# Recognition of DedD by a nanobody

The target was the cell division protein DedD from Streptomycetaceae, possibly a single domain of it: MFEGKKDRPCWDCYFLELAKVAALRGDCIRKKVGAVLVRPDHRAVITGYNGSEPGGPSCLEGECERCLSDVPAGTGYEGCVEYHAEHNALMWARPEDRIGATLFVTFEPCTDCRKLIRGVGVSSVVWLNHGSLIRRWSI

The starting nanobody was: QVQLQESGGGLVEAGGSLRLSCLGSGLTFSFSVRGWFRQAPGKEREFVASIFGFLGSTNYADSVKGRFTISRDNAKNTVYLQMSSLKPEDTAVYYCAGQWDVDNEVWGQGTQVTVSS

Co-folded model of the target and the binder:
């Protein structure tokens, strides 16, 4: 939805910007990712950013072997103590808020996150592909 | 109704500089994503640079980082691509694209940039 001369962002741009703000809290020295789960009525339910469970290990405090290792980007996730932004948003959302929702993410969801997103009843995912153009996966 | 017009392309020697402009009309793009893409003969169109949202977050392809700078003037509804340290490999048709949601994407007609050795 485009707001014209009032300079209001459309819903997709608005929620992607919120996801980028959530990404600022990301607890990964390699990549900061943010997510926002939004109901069909445009109410944002919860945010997520990459990080461990509350009170758990911190990558920025040197408590993640994968992030301190020499493994190439996009590899070695099994050694990482932190959850992806998508995972954190969906894990703490109530089941009724996930059904039919749209998940906004600052980075393309990986294969494992795509399985989770489909499994919890989310109906679409929207992201910025390297900050270039808005992309959608309709489930 | 919504249109993008590129300008500023041309012939330039390697090592030179060029500034592309992308003028938007029809709607304000202050809170949308606007980006530059390029396509060399026989190759697929590739991402170059983008600027997003009311905070103006930028992103660049690895091949142009440090040489190209994207910027915008919201009052003029214009996005710029400042290109410097140009290489023959930068030769392409450069396209401006804009998107205010996943369903509303617009592309300019393109402007030729040719970098001679």
């Amino acid at each position: 939805m485009f707001e014209g001369k009032k300079d209001r962002p459309c819903w997709d741009c608005y929620f992607l910007e919120l996801a980028k703000v959530a990404a600022l809290r990301g607890d990964c020295i390699r990549k900061k990712v943010g997510a926002v789960l939004v109901r069909p009525d445009h109410r944002a339910v919860i945010t997520g950013y990459n990080g461990s469970e509350p009170g758990g290990p911190s990558c920025l405090e040197g408590e993640c072997e994968r992030c301190l290792s020499d493994v190439p980007a996009g590899t070695g996730y099994e050694g990482c103590v932190e959850y992806h932004a998508e995972h954190n948003a969906l894990m703490w959302a109530r089941p009724e808020d996930r059904i039919g929702a749209t998940l906004f993410v600052t980075f393309e969801p990986c294969t494992d996150c795509r399985k989770l997103i489909r499994g919890v009843g989310v109906s679409s995912v929207v992201w910025l592909n390297h900050g270039s153009l808005i992309r959608r996966w309709s489930i | 109704q919504v249109q993008l017009q590129e300008s500023g392309g041309g012939l330039v020697e390697a090592g030179g500089s060029l500034r592309l402009s992308c003028l938007g009309s029809g709607l304000t793009f202050s809170f949308s994503v606007r980006g530059w893409f390029r396509q060399a003969p026989g190759k697929e169109r590739e991402f170059v640079a983008s600027i997003f949202g009311f905070l103006g977050s930028t992103n660049y392809a690895d091949s142009v980082k440090g040489r190209f700078t994207i910027s915008r003037d919201n009052a003029k509804n214009t996005v710029y691509l400042q290109m410097s340290s140009l290489k023959p490999e930068d030769t392409a048709v450069y396209y401006c694209a804009g998107q205010w949601d996943v369903d509303n994407e617009v592309w300019g007609q393109g402007t030729q940039v040719t970098v001679s050795s």

The site on the target combined a loop (Asp7 to Cys10), a helical face (Asp12, Cys13, Leu16, Glu17 and Lys20), and strands with a connecting loop (Leu128 to Arg136). Numbering runs sequentially along each chain and follows no antibody scheme. All structures and binding effects were computed, not measured.

## Step 1: p.Val33Trp, p.Leu55Phe and p.Trp100Arg

In the starting binder, Val33 of CDR1 lay against target Ile134, Leu55 of CDR2 against target Glu17, and Trp100 of CDR3 grazed target Phe2, Cys10 and Cys13. The triple swap was predicted to boost affinity, and this design became the current lead.

Trp33 covered target Leu133 as well as Ile134, Phe55 stayed on target Glu17, and Arg100 remained peripheral. The broad indole plausibly buried more hydrophobic surface, although no swap was tested alone.

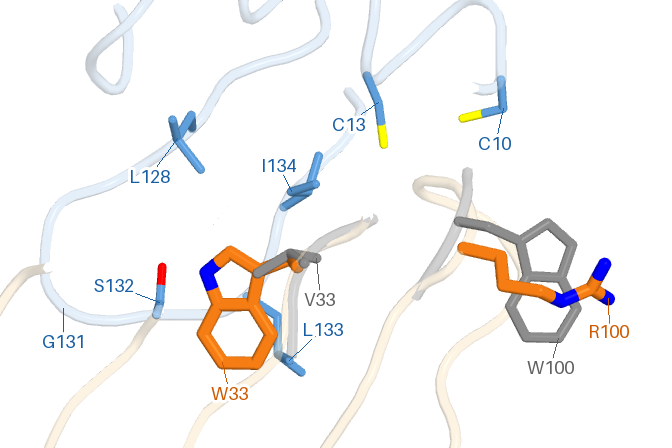
Binder swaps p.Val33Trp and p.Trp100Arg, with old side chains gray, new ones orange, and target residues including Cys13, Leu133 and Ile134 blue. Here and below, any dashes link polar atoms that lie close in one sampled model; a bond that most other predictions lack is treated as absent in the text.

## Step 2: p.Phe31Asp, p.Gln99Arg and p.Val102Ala

Phe31 of CDR1 rested on target Asp7, Arg8 and Pro9. In CDR3, Gln99 met target Leu133 and Ile134, hydrogen-bonding to the latter's backbone, while Val102 lay along target Ile134 to Arg136 and bonded through its backbone to target Asp12. Together the swaps greatly weakened predicted binding and were discarded.

No reliable pose emerged. Aspartate beside target Asp7, arginine on a hydrophobic patch and a shortened side chain at 102 could each have contributed.

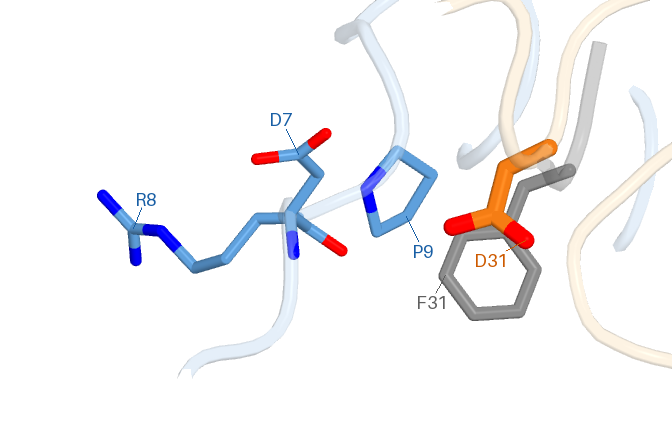
Binder swap p.Phe31Asp with target Asp7, Arg8 and Pro9.

## Step 3: p.Ser32Leu, p.Phe52Val and p.Gln99Leu

Ser32 of CDR1 only brushed target Cys13, whereas Phe52 of CDR2 nestled among target Cys13, Leu16, Glu17, Lys20 and Leu128. Binder Gln99 held its bond to the target strand. Following these swaps, the binder was expected to bind far less tightly, so the current lead stood.

The complex could not be modelled with confidence. Valine probably underfilled the space left by the ring, and leucine's side chain could not replace glutamine's hydrogen bond.

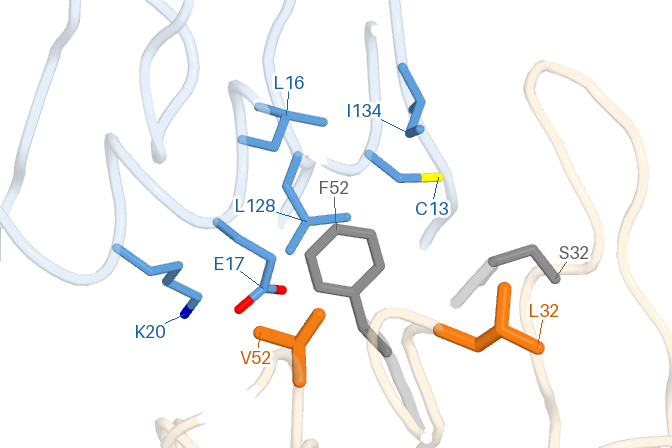
Binder swaps p.Phe52Val and p.Ser32Leu with target residues including Cys13, Leu16 and Leu128.

## Step 4: p.Phe55Asp

Phe55 of CDR2 leaned on target Glu17. The swap compromised predicted affinity and was dropped.

Asp55 placed a negative charge near that glutamate. The binder shifted, and its Phe31 left the target's Asp7 to Pro9 loop. Repulsion was a likely cause, since uncharged leucine and phenylalanine had both rested against Glu17.

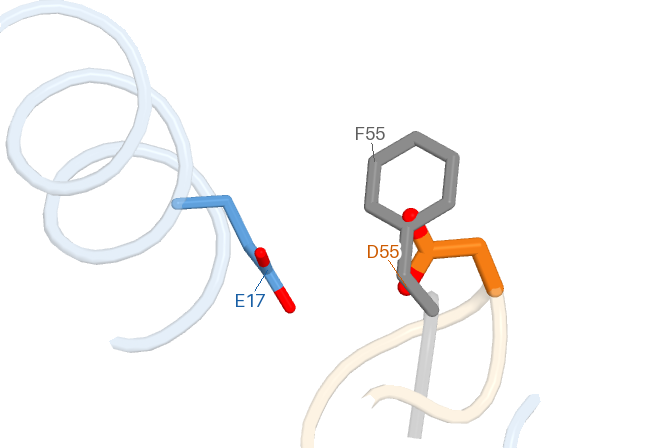
Binder swap p.Phe55Asp with target Glu17.

## Step 5: p.Trp33Val, p.Gly53Ile and p.Phe55Leu

Two swaps restored starting residues, at binder Trp33 on target Leu133 and Ile134 and at binder Phe55 on target Glu17. The third replaced CDR2 Gly53, which scarcely reached that glutamate. The combination weakened computed binding and was not kept.

Val33 and Leu55 retained those partners, but Ile53 found no stable contact, and the pose moved, lifting binder Phe31 off the target loop. Either the lost rings or a branched residue in place of flexible glycine might have been responsible.

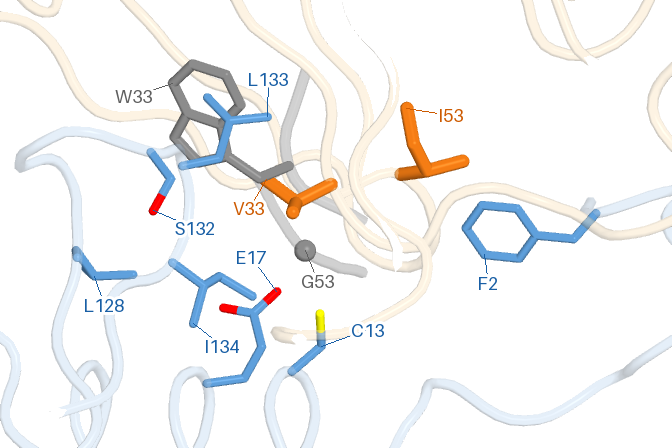
Binder swaps p.Trp33Val and p.Gly53Ile with target residues including Glu17, Leu133 and Ile134.

## Step 6: p.Ser57Pro

Ser57 of CDR2 made glancing contact with target Lys20. After the swap, the binder was predicted to bind less tightly, and serine stayed.

Pro57 settled against that lysine, but binder Ser30 lost a hydrogen bond to target Asp7, and binder Asp101 lost contact with target Cys10. Proline's constrained backbone may have disturbed the wider fit.

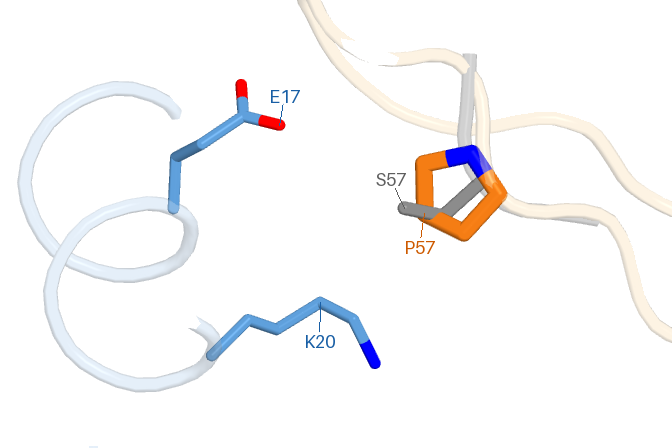
Binder swap p.Ser57Pro with target Glu17 and Lys20.

## Step 7: p.Trp33Ile, p.Gly53Thr and p.Asp101Glu

Binder Trp33 covered target Leu133 and Ile134, and binder Gly53 skimmed target Glu17. Asp101 of CDR3 touched target Cys10 and the like-charged Asp12. These swaps compromised modelled affinity and were set aside.

Ile33 still met the hydrophobic pair, but neither Thr53 nor Glu101 held a steady contact. The binder moved, loosening CDR1 from target Asp7 and Arg8. Any relief of repulsion at position 101 was apparently outweighed.

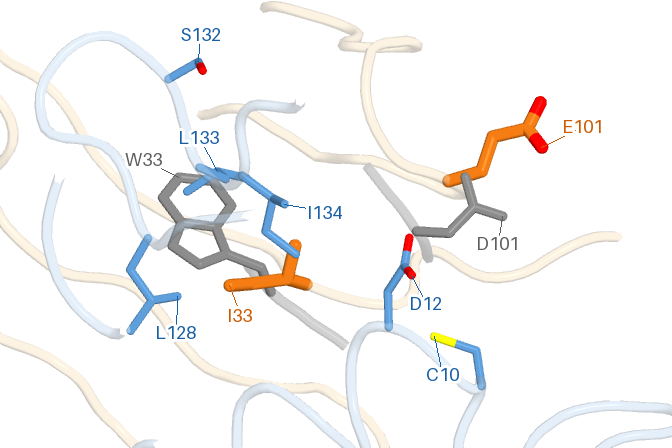
Binder swaps p.Trp33Ile and p.Asp101Glu with target residues including Asp12, Leu133 and Ile134.

## Step 8: p.Gln99Met

Gln99 of CDR3 lay across target Leu133 and Ile134 and bonded to the Ile134 backbone. This single swap sharply weakened predicted binding, leaving the current lead unchanged.

Methionine preserved the packing but not the hydrogen bond, and binder Val102 also lost its backbone bond to target Asp12. Because the two side chains are similar in size, the result suggested that glutamine's amide anchored CDR3.

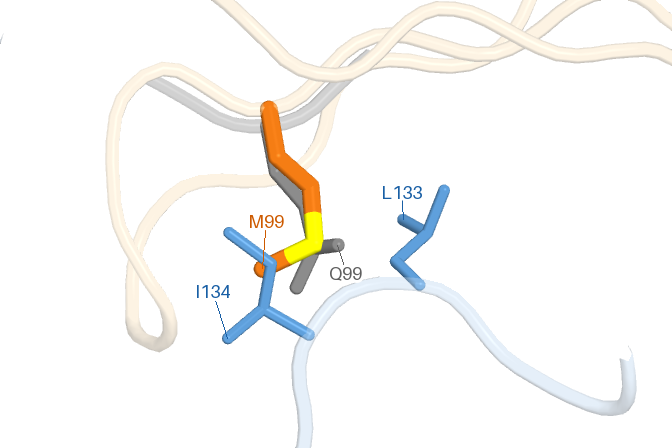
Binder swap p.Gln99Met with target Leu133 and Ile134.

## Step 9: p.Phe52Glu, p.Val102Gln and p.Asp103Gln

Binder Phe52 bridged the target's helix and Leu128. In CDR3, Val102 lay along the target strand and Asp103 formed a salt bridge with target Arg136. With all three replaced, the binder was expected to hold far less tightly and was discarded.

No dependable pose was obtained. Plausible costs included an acid near target Leu16 and Glu17, poorer nonpolar packing, and removal of the ion pair.

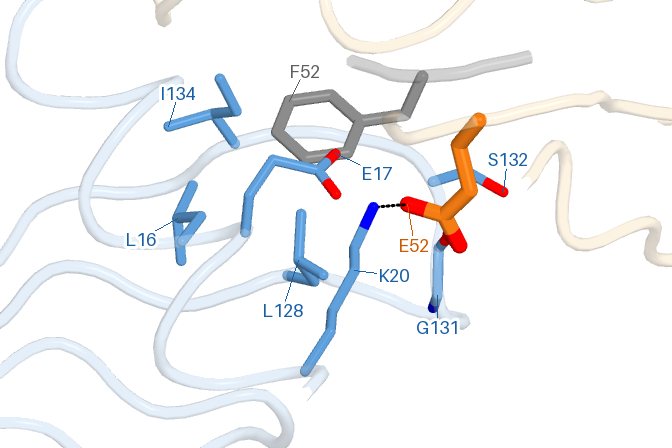
Binder swap p.Phe52Glu with target residues including Leu16, Glu17, Lys20 and Leu128.

## Step 10: p.Phe54Tyr

In the current lead, Phe54 of CDR2 only grazed target Glu17. The swap boosted predicted affinity and was carried forward.

Tyr54 made a backbone hydrogen bond to that glutamate, as Phe54 had in the starting design. The added hydroxyl may therefore have helped indirectly, by favoring a suitable loop conformation.

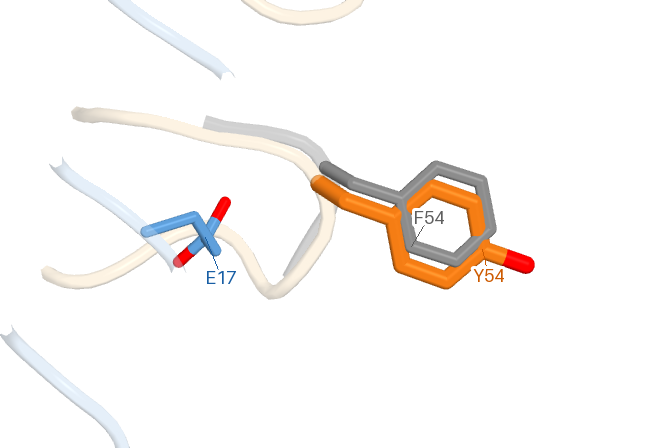
Binder swap p.Phe54Tyr with target Glu17.

## Step 11: p.Thr28Arg and p.Asn59Ser

Thr28 of CDR1 hydrogen-bonded to target Asp7, while Asn59 of CDR2 touched and hydrogen-bonded to target His130. The pair of swaps improved computed binding, and both joined the current lead.

Arg28 and Ser59 each kept only faint contact with the former partner. With both hydrogen bonds gone, the contacts did not explain the gain.

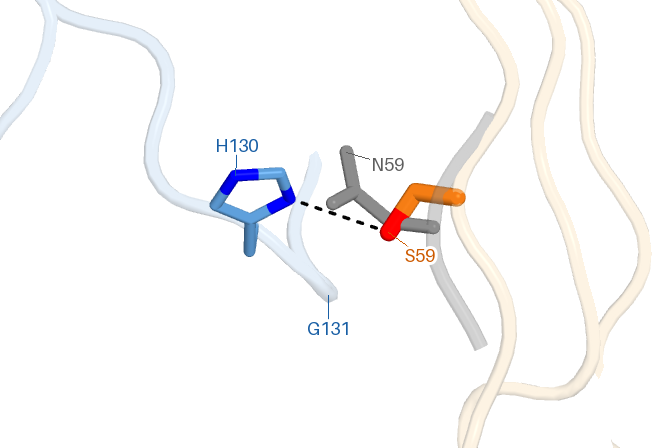
Binder swap p.Asn59Ser with target His130 and Gly131.

## Step 12: p.Ser32Trp

Ser32 of CDR1 lay just within reach of target Cys13. Following the swap, the binder was predicted to bind less tightly, so serine was retained.

Trp32 still only brushed the cysteine. Its neighbor Trp33 lost contact with target Ile134, and binder Glu105 lost a salt bridge to target Arg135. The added bulk seemed to unsettle existing interactions.

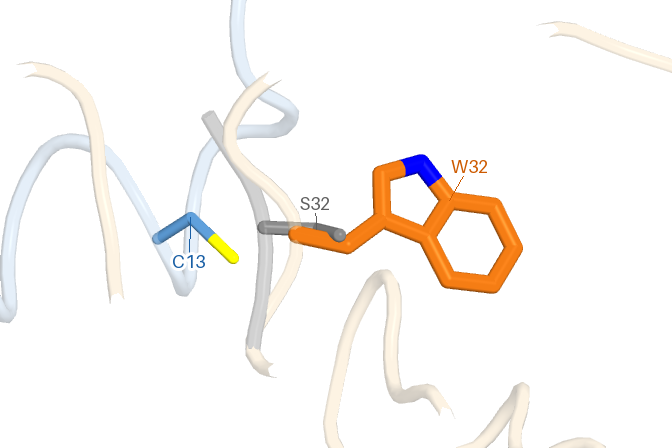
Binder swap p.Ser32Trp with target Cys13.

## Step 13: p.Ser59Asn

Ser59 of CDR2, lightly touching target His130, was returned to asparagine. The reversion compromised predicted affinity and was not adopted.

Asn59 recovered both its packing and its hydrogen bond with the histidine. This isolated serine as the preferred residue of the two, though the contacts did not show why. Perhaps the bond failed to repay the cost of stripping water from the amide.

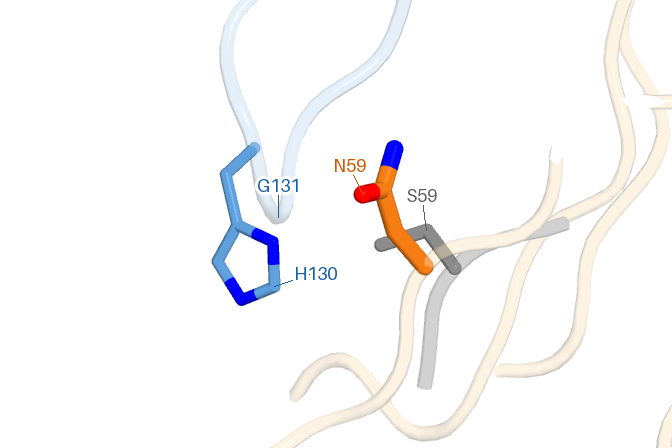
Binder swap p.Ser59Asn with target His130 and Gly131.

## Step 14: p.Val102Met

Val102 of CDR3 contacted target Ile134, Arg135 and Arg136, with its backbone bonded to target Asp12. The swap weakened modelled binding, and valine stayed.

Met102 reached the same strand residues but lost the backbone bond. Compact, β-branched valine probably held the main chain in a better position.

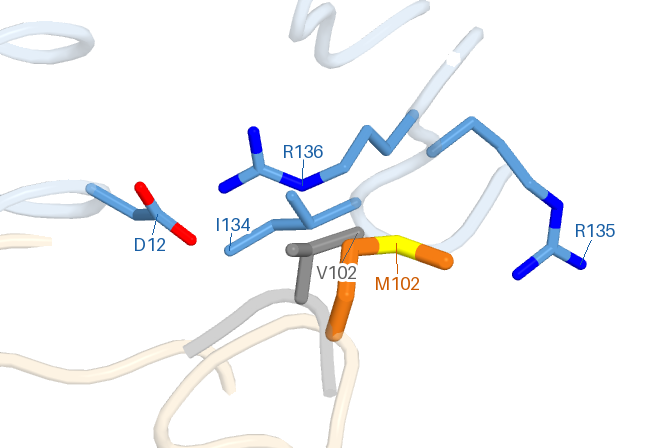
Binder swap p.Val102Met with target Asp12, Ile134, Arg135 and Arg136.

## Step 15: p.Ser30Met, p.Ser32Glu and p.Gln99Thr

In CDR1, Ser30 hydrogen-bonded to target Asp7 and Ser32 skimmed target Cys13, while CDR3 Gln99 gripped the target strand. After these swaps, the binder was expected to bind much less tightly, and the current lead stood.

Met30 and Glu32 made no lasting contact, and Thr99 hardly reached target Leu133 and Ile134. Binder Asp103 also lost its salt bridge to target Arg136. Step 8 made the loss of glutamine a likely contributor, though the effects here were not separated.

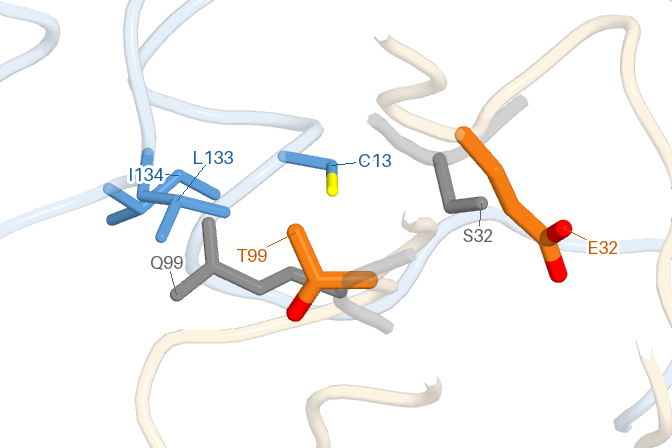
Binder swaps p.Gln99Thr and p.Ser32Glu with target Cys13, Leu133 and Ile134.

## Step 16: p.Phe29Thr, p.Ser32Trp and p.Ser59Asn

Phe29 of CDR1 had no consistent target contact, while binder Ser32 and Ser59 lightly touched target Cys13 and His130, respectively. The triple swap severely compromised predicted affinity and was dropped.

Thr29 stayed off the target, Trp32 now lay against target Phe2, Pro9 and Cys13, and Asn59 bonded to target His130. CDR3, however, lost its backbone bond to target Asp12 and its salt bridge to target Arg136. The new contacts apparently came at the expense of more valuable ones.

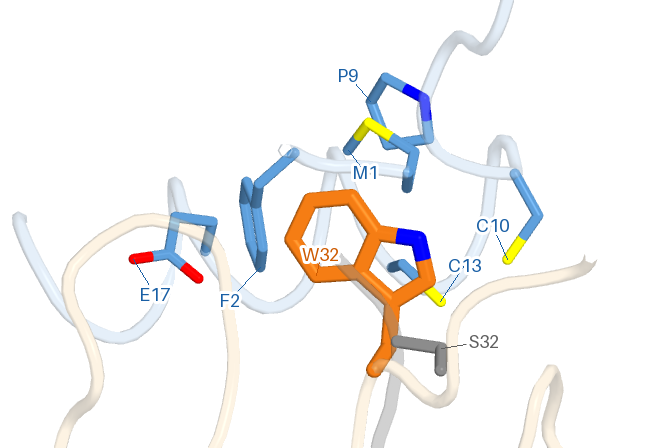
Binder swap p.Ser32Trp with target residues including Phe2, Pro9 and Cys13.

## The resulting design and the target's preferences

The best design was the one reached in step 11: QVQLQESGGGLVEAGGSLRLSCLGSGLRFSFSWRGWFRQAPGKEREFVASIFGYFGSTSYADSVKGRFTISRDNAKNTVYLQMSSLKPEDTAVYYCAGQRDVDNEVWGQGTQVTVSS

It carried p.Thr28Arg, p.Val33Trp, p.Phe54Tyr, p.Leu55Phe, p.Asn59Ser and p.Trp100Arg. Its interface was modelled with confidence, and its predicted binding was far better than that of the starting nanobody.

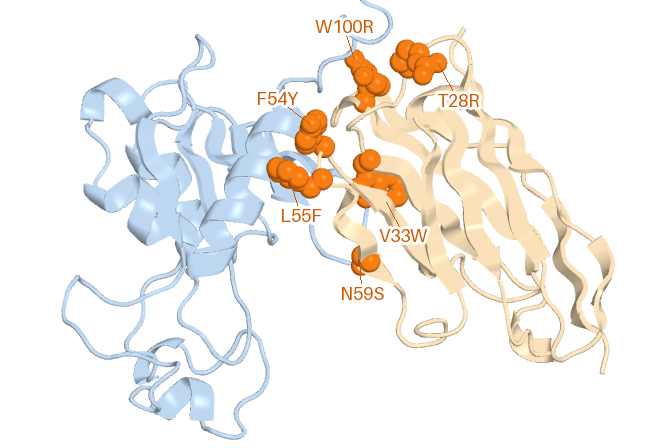
The final complex, with the target pale blue, the binder pale orange, and side chains that differ from the start as orange spheres.

The predictions favored aromatic cover across the site: binder Phe31 on the target's Asp7 to Pro9 loop, binder Phe52 between the target's helix and Leu128, and binder Trp33 over target Leu128, Leu133 and Ile134. These positions were only ever changed alongside others, so their individual worth remained an inference.

Single swaps gave firmer support to Gln99 and Val102 in CDR3, each combining packing with a hydrogen bond involving a backbone, and to Tyr54 and Ser59 in CDR2. Binder position 55 suited an uncharged, hydrophobic side chain, while acidic Asp103 and Glu105 of the binder complemented target Arg136 and Arg135.

The predictions disfavored an acid facing target Glu17 and, in the binder, proline at 57, bulk at 32 and possibly replacement of Gly53. Most consistently, they favored keeping the amide of binder Gln99, since every design without it fared far worse.